User: The target is a toxin from Alphaproteobacteria, possibly just one domain of it.

Target sequence: MKTAVLSPLAQSDLDDIWSHSVSEWGVRRTSNYVVAIRDAIAQLADTPLIAKDCGDIKPGHRKYGVGSHVVFFKVTPDGIDIVRILHQRMDAGRHLV

Starting binder: DKREKIVEKIERFFEKFQKRIKARKDKDSKETKKLYKKNFKKFWKMLLNPEGLEEELEEEEEE

Computed backbone of the complex, before any changes:
Amino acid sequence: MKTAVLSPLAQSDLDDIWSHSVSEWGVRRTSNYVVAIRDAIAQLADTPLIAKDCGDIKPGHRKYGVGSHVVFFKVTPDGIDIVRILHQRMDAGRHLV
Amino acid sequence: DKREKIVEKIERFFEKFQKRIKARKDKDSKETKKLYKKNFKKFWKMLLNPEGLEEELEEEEEE
Repeated sequence: MKTAVLSPLAQSDLDDIWSHSVSEWGVRRTSNYVVAIRDAIAQLADTPLIAKDCGDIKPGHRKYGVGSHVVFFKVTPDGIDIVRILHQRMDAGRHLV
Repeated sequence: DKREKIVEKIERFFEKFQKRIKARKDKDSKETKKLYKKNFKKFWKMLLNPEGLEEELEEEEEE
């Protein structure tokens, strides 16, 4: 079974996504949105090659768009490590440290 | 369907969580921020592991 592990920064990214989205859309629409992110993460854990290589930003990393966000992760022997989940308008080079 | 069940569990989780936060008079306190972080940490872990989500929420409620 493949696993997805959230880094501390990715967890903070998700906290921020929830808080911001709830204030804009309410709980119901935000819940649907985070479920879409969760479904994408599960898909990436199983089939990480569907994501684009972004080694030009940071070596060993891949990216995958879901909604208005991009999931940045590394492939591991046991699945994937989620490094960040950034809004698509954010500069990944500045935030993928 | 599975997706609707997960969405409903998320809604119930955050309704209970907001109730706990509203009951606190100082939502900017260190203790309130710790509660917020602790619940989100458990929530995101369980979201990635949906079979454990319902059990963890029930145990947290009783504490």

Advisor: Every structure and binding outcome here comes from prediction, not measurement.

User: Describe how the design with I6V, V7I, Q18P and F40M binds compared with the starting binder.

Advisor: Predicted binding is about the same, so the start remains the running best. In helix 1, V6 only grazes target V35, and I7 keeps target S31 and N32 but loses V35. P18 makes no lasting contact. In helix 2, M40 covers target D15 and W18 as F40 does.

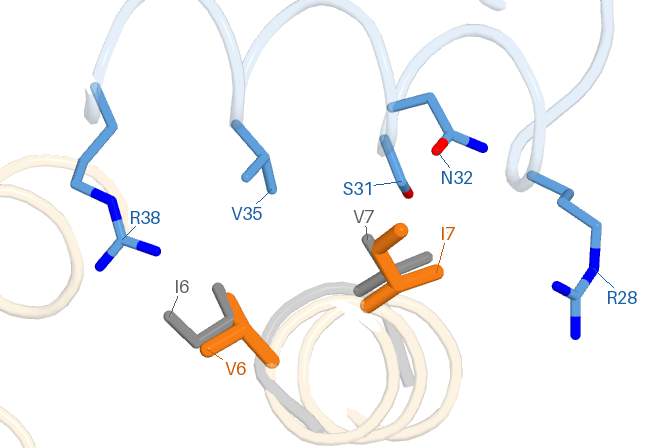
V7I and I6V near target S31, N32 and V35, with old side chains gray, new ones orange and target residues blue. Each close-up shows one of several predicted models, with close polar atoms joined by dashes; the text counts only contacts that most of the models share.

User: With I10V and Y36F, is binding less or more avid?

Advisor: More avid, by prediction, and both edits carry forward. V10 trades target W18 for V35. In helix 2, F36 gives up the tyrosine's hydrogen bond to target S19 and lies against D15 and W18. Binder F14 also reaches target S31 and V34, so closer packing may be responsible.

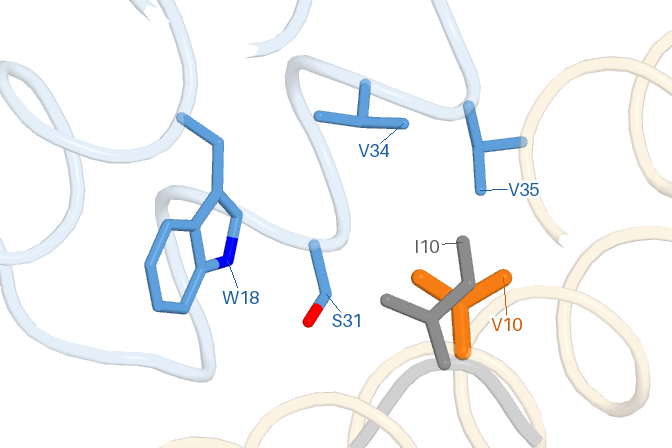
I10V with target W18, S31, V34 and V35.

User: Do E11G, F14V, F40M and L48D improve binding?

Advisor: No, predicted binding is far worse, with no reliable placement of the binder. G11 removes a side chain resting on target V27 and R28, V14 shrinks one touching W18, and D48 puts charge where leucine meets nonpolar L6 and I41. Any of these could contribute.

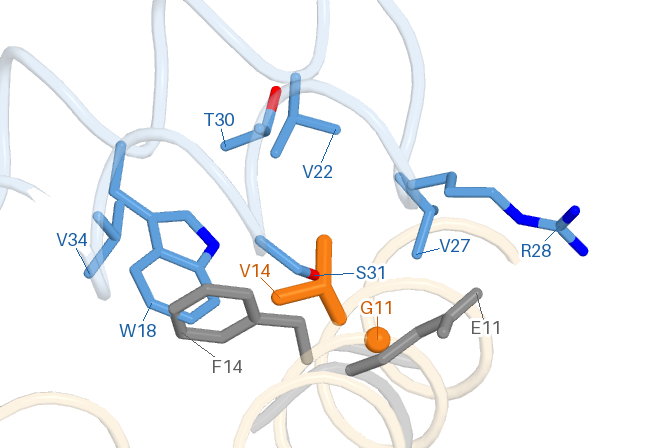
F14V and E11G with target W18, V27, R28 and S31.

User: How does the design with K9L, E11I, N39F and F43L compare?

Advisor: It is predicted to bind more tightly and becomes the running best. I11 keeps target V27 and R28 and adds S31, while binder E8 forms a salt bridge with R28. In helix 2, L43 reaches target W18, which F43 does not. L9 and F39 make no lasting contact. The added nonpolar packing plausibly helps.

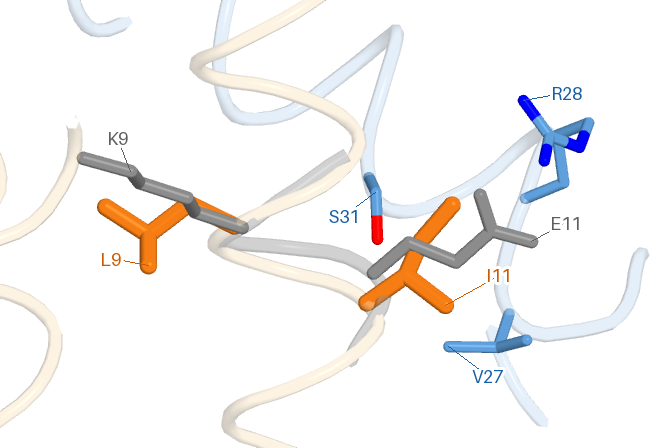
E11I and K9L with target V27, R28 and S31.

User: Is binding less or more avid with V7H, E8Y, I11D and K41S?

Advisor: Much less avid in the prediction, and the binder shifts. H7 keeps only target V35, Y8 loses the salt bridge to R28, and D11 merely brushes S31. Position 41 stays marginal. Helix 1 also loses its packing on target W18, suggesting that the edits unseat it.

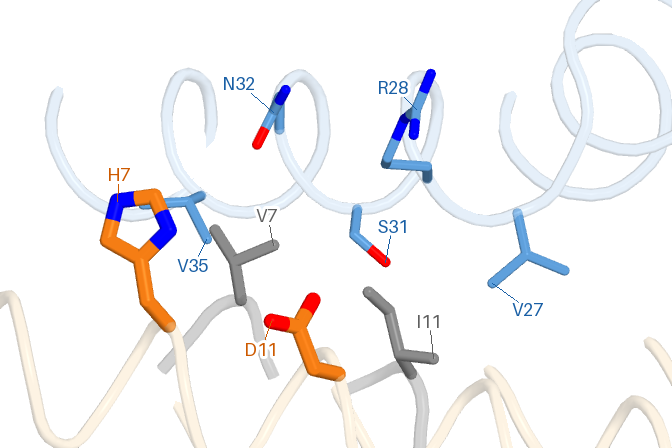
V7H and I11D with target V27, R28, S31, N32 and V35.

User: Do F14H, F40M, E58K and E63Q improve binding?

Advisor: Yes, by prediction, and all carry forward. H14 preserves the packing on target W18 and V27. Flexible M40 adds target L14 to D15 and W18, and binder F36 and F39 settle against W18. K58 and Q63 stay off the interface. Since F40M also appears in neutral and weaker designs, it cannot take the credit alone.

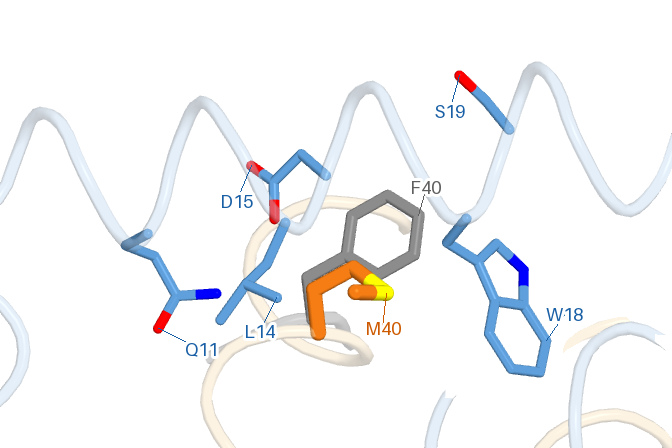
F40M with target L14, D15 and W18.

User: Describe binding with I6A and E51K.

Advisor: It is modelled as weaker than the running best. A6 still touches target V35, but with less nonpolar surface. In helix 3, K51 loses a faint contact with target M1. Binder W44 slips from target I37 and R38 toward D15 and W18, which may also matter.

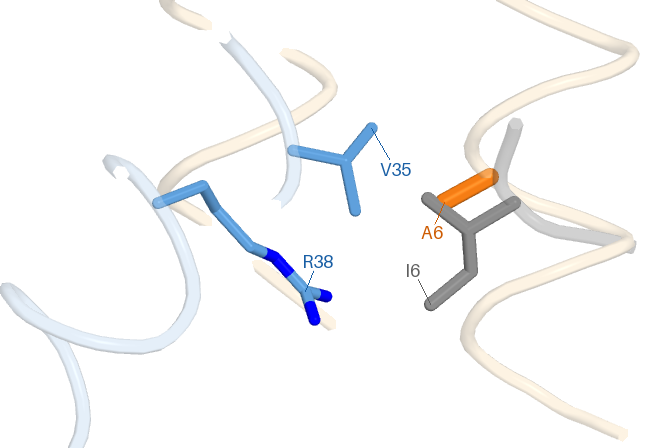
I6A with target V35 and R38.

User: Do L43I and W44Q make binding less or more avid?

Advisor: Far less avid, as computed. In helix 2, W44 spans target L6, L14, V34, I37 and R38, a largely hydrophobic patch. Q44 keeps only L6 of these, turning to hydrogen-bond with D15 and the Q11 backbone. I43 loses target W18. The polar bonds apparently cannot replace the lost packing.

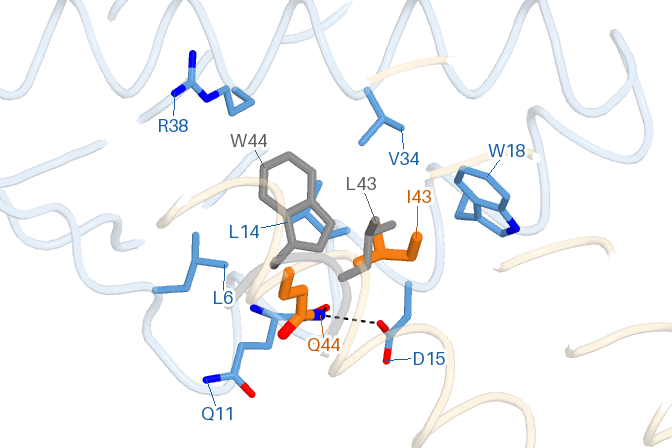
W44Q and L43I with target L6, Q11, D15, W18 and V34.

User: Do M40E and W44F improve binding?

Advisor: No, the prediction is much worse. E40 hydrogen-bonds to target S19 but sits near D15, where like charges should repel. The smaller ring of F44 keeps target L14 and V34 and adds D15 and W18, but loses L6, I37 and R38. Either edit could be costly.

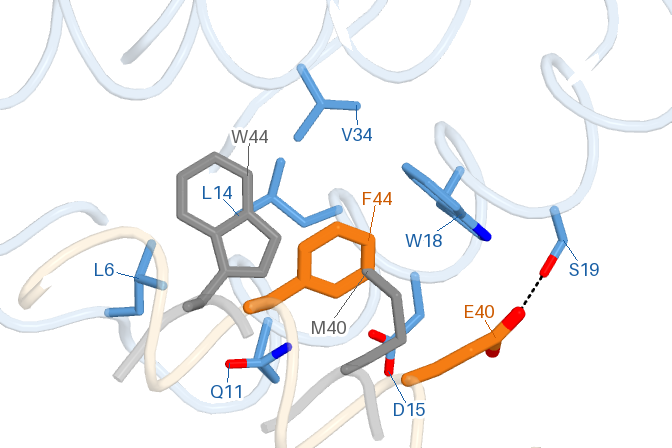
W44F and M40E with target L6, L14, D15, W18 and S19.

User: How does the design with K37H, K41S, W44Y and L47V bind?

Advisor: Far more weakly, by prediction. Y44 hydrogen-bonds to the backbone of target Q11 but leaves V34, I37 and R38. V47 still touches target R38 but loses its backbone hydrogen bond to it. H37 and S41 lose faint contacts. A single aromatic ring again seems unable to cover what tryptophan does.

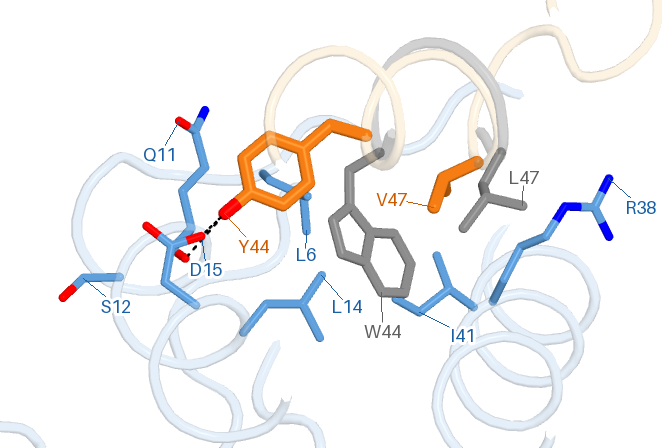
W44Y and L47V with target L6, Q11, L14 and R38.

User: Are V10L and L53F less or more favorable for binding?

Advisor: Less favorable, as modelled. Although larger, L10 keeps target S31 and loses W18, as do binder F36 and F39. In helix 3, F53 loses a glancing contact with target R38. Leucine's shape may fit this spot less well than valine's.

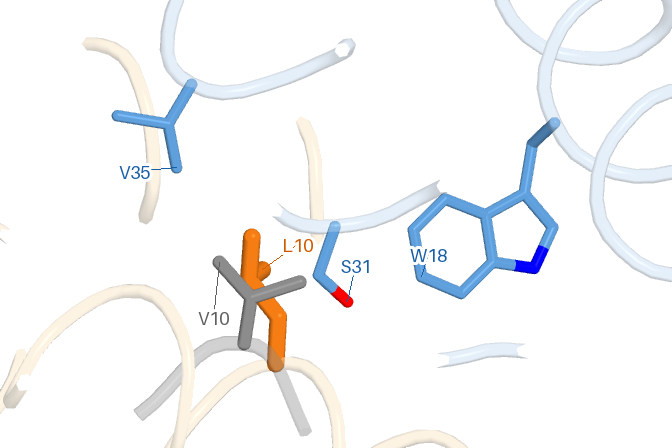
V10L with target W18, S31 and V35.

User: Do K34R and E60M improve binding?

Advisor: Yes, predicted binding improves, making this the running best. Neither position holds a contact with the target before or after. Binder K41 now rests on target Q11, but the contacts offer little explanation.

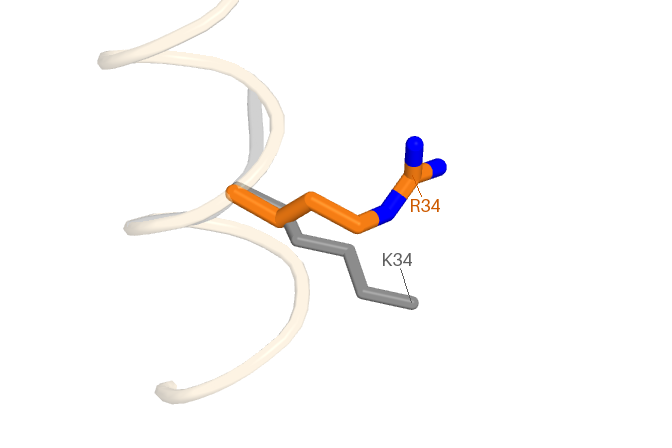
K34R, with no target residue close enough to draw.

User: Describe binding with F39M, K41R, L43H and L47K.

Advisor: It is predicted to be far weaker, and no dependable complex emerges. These helix 2 edits alter side chains touching target W18, Q11 and R38. K47 would put positive charge beside target R38, and H43 polarity beside W18, but these are only possible causes.

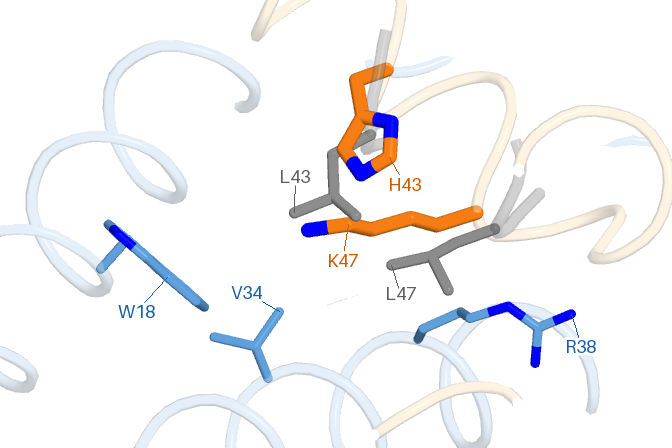
L47K and L43H with target W18, V34 and R38.

User: Does G52K make binding less or more avid?

Advisor: More avid, by prediction, and it carries forward. Neither residue has a lasting target contact, so the interface doesn't explain this. Lysine favors helices more than glycine does and might steady helix 3.

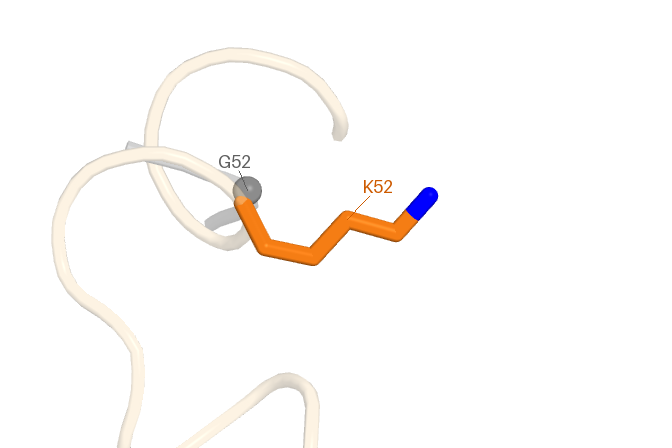
G52K, with no target residue near enough to show.

User: Do V7W, H14W, K37R and W44I improve binding?

Advisor: No, the prediction is far worse, with no trustworthy bound arrangement. Bulky tryptophans may crowd helix 1 against target S31, N32 and W18, while I44 removes the broad ring spanning L6 to R38. R37 retains the charge that pairs with target D15. The effects cannot be separated.

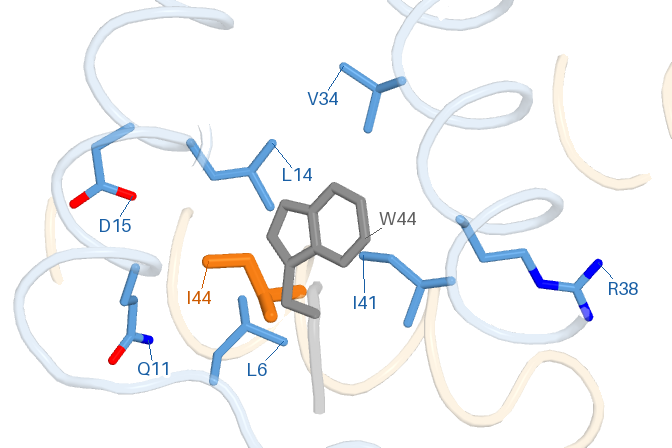
W44I with target L6, L14, V34 and R38.

User: How does the design with R3L, V10I, L43F and L47A compare?

Advisor: It is expected to bind far more weakly. In helix 1, L3 loses arginine's salt bridge to target D39 and its hydrogen bonds to N32. A47 keeps the backbone hydrogen bond to target R38 but loses the packing. I10 keeps valine's partners, while F43 only grazes target V34. The losses at 3 and 47 are the likeliest causes.

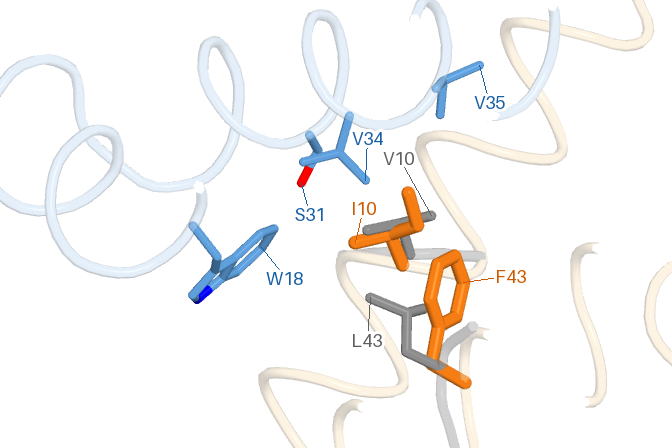
V10I and L43F with target W18, S31, V34 and V35.

User: Which design is best overall, and what does this target want?

Advisor: The best is the G52K design, predicted to bind far better than the start, with a confidently modelled interface. It also carries K9L, I10V, E11I, F14H, K34R, Y36F, N39F, F40M, F43L, E58K, E60M and E63Q.

Final binder: DKREKIVELVIRFHEKFQKRIKARKDKDSKETKRLFKKFMKKLWKMLLNPEKLEEELKEMEEQ

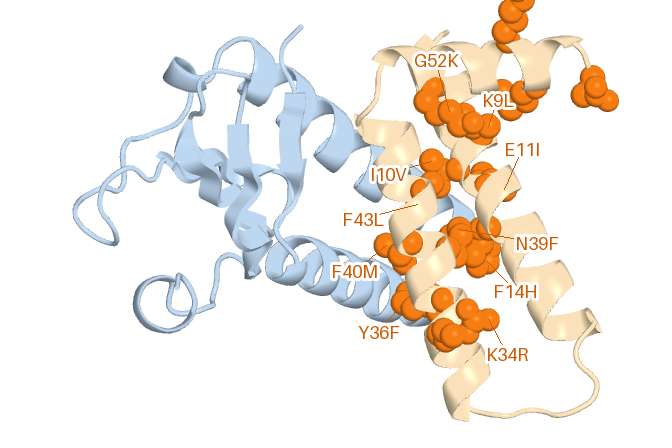
The final complex, with the target pale blue, the binder pale orange and side chains that differ from the start as orange spheres.

The predictions favor tryptophan at binder position 44, across target L6, L14, V34, I37 and R38. Every design replacing it fares far worse, though each has other edits too. Nearby, they favor leucines at 47, on target R38, and 48, on target L6 and I41. Around target W18 they favor compact V10, the H14 ring and nonpolar F36, F39 and M40. Aliphatic I6, V7 and I11 line the target helix from R28 to V35.

Complementary charges complete the modelled interface: binder R3 with target D39, E8 with R28, and K37 with D15. The predictions disfavor designs that break the R3 or E8 pairs, put acid at 40 or 48 or lysine at 47, enlarge 7 to a ring, or trim away nonpolar contacts. Most edits come in groups, so these single-position preferences remain inferences.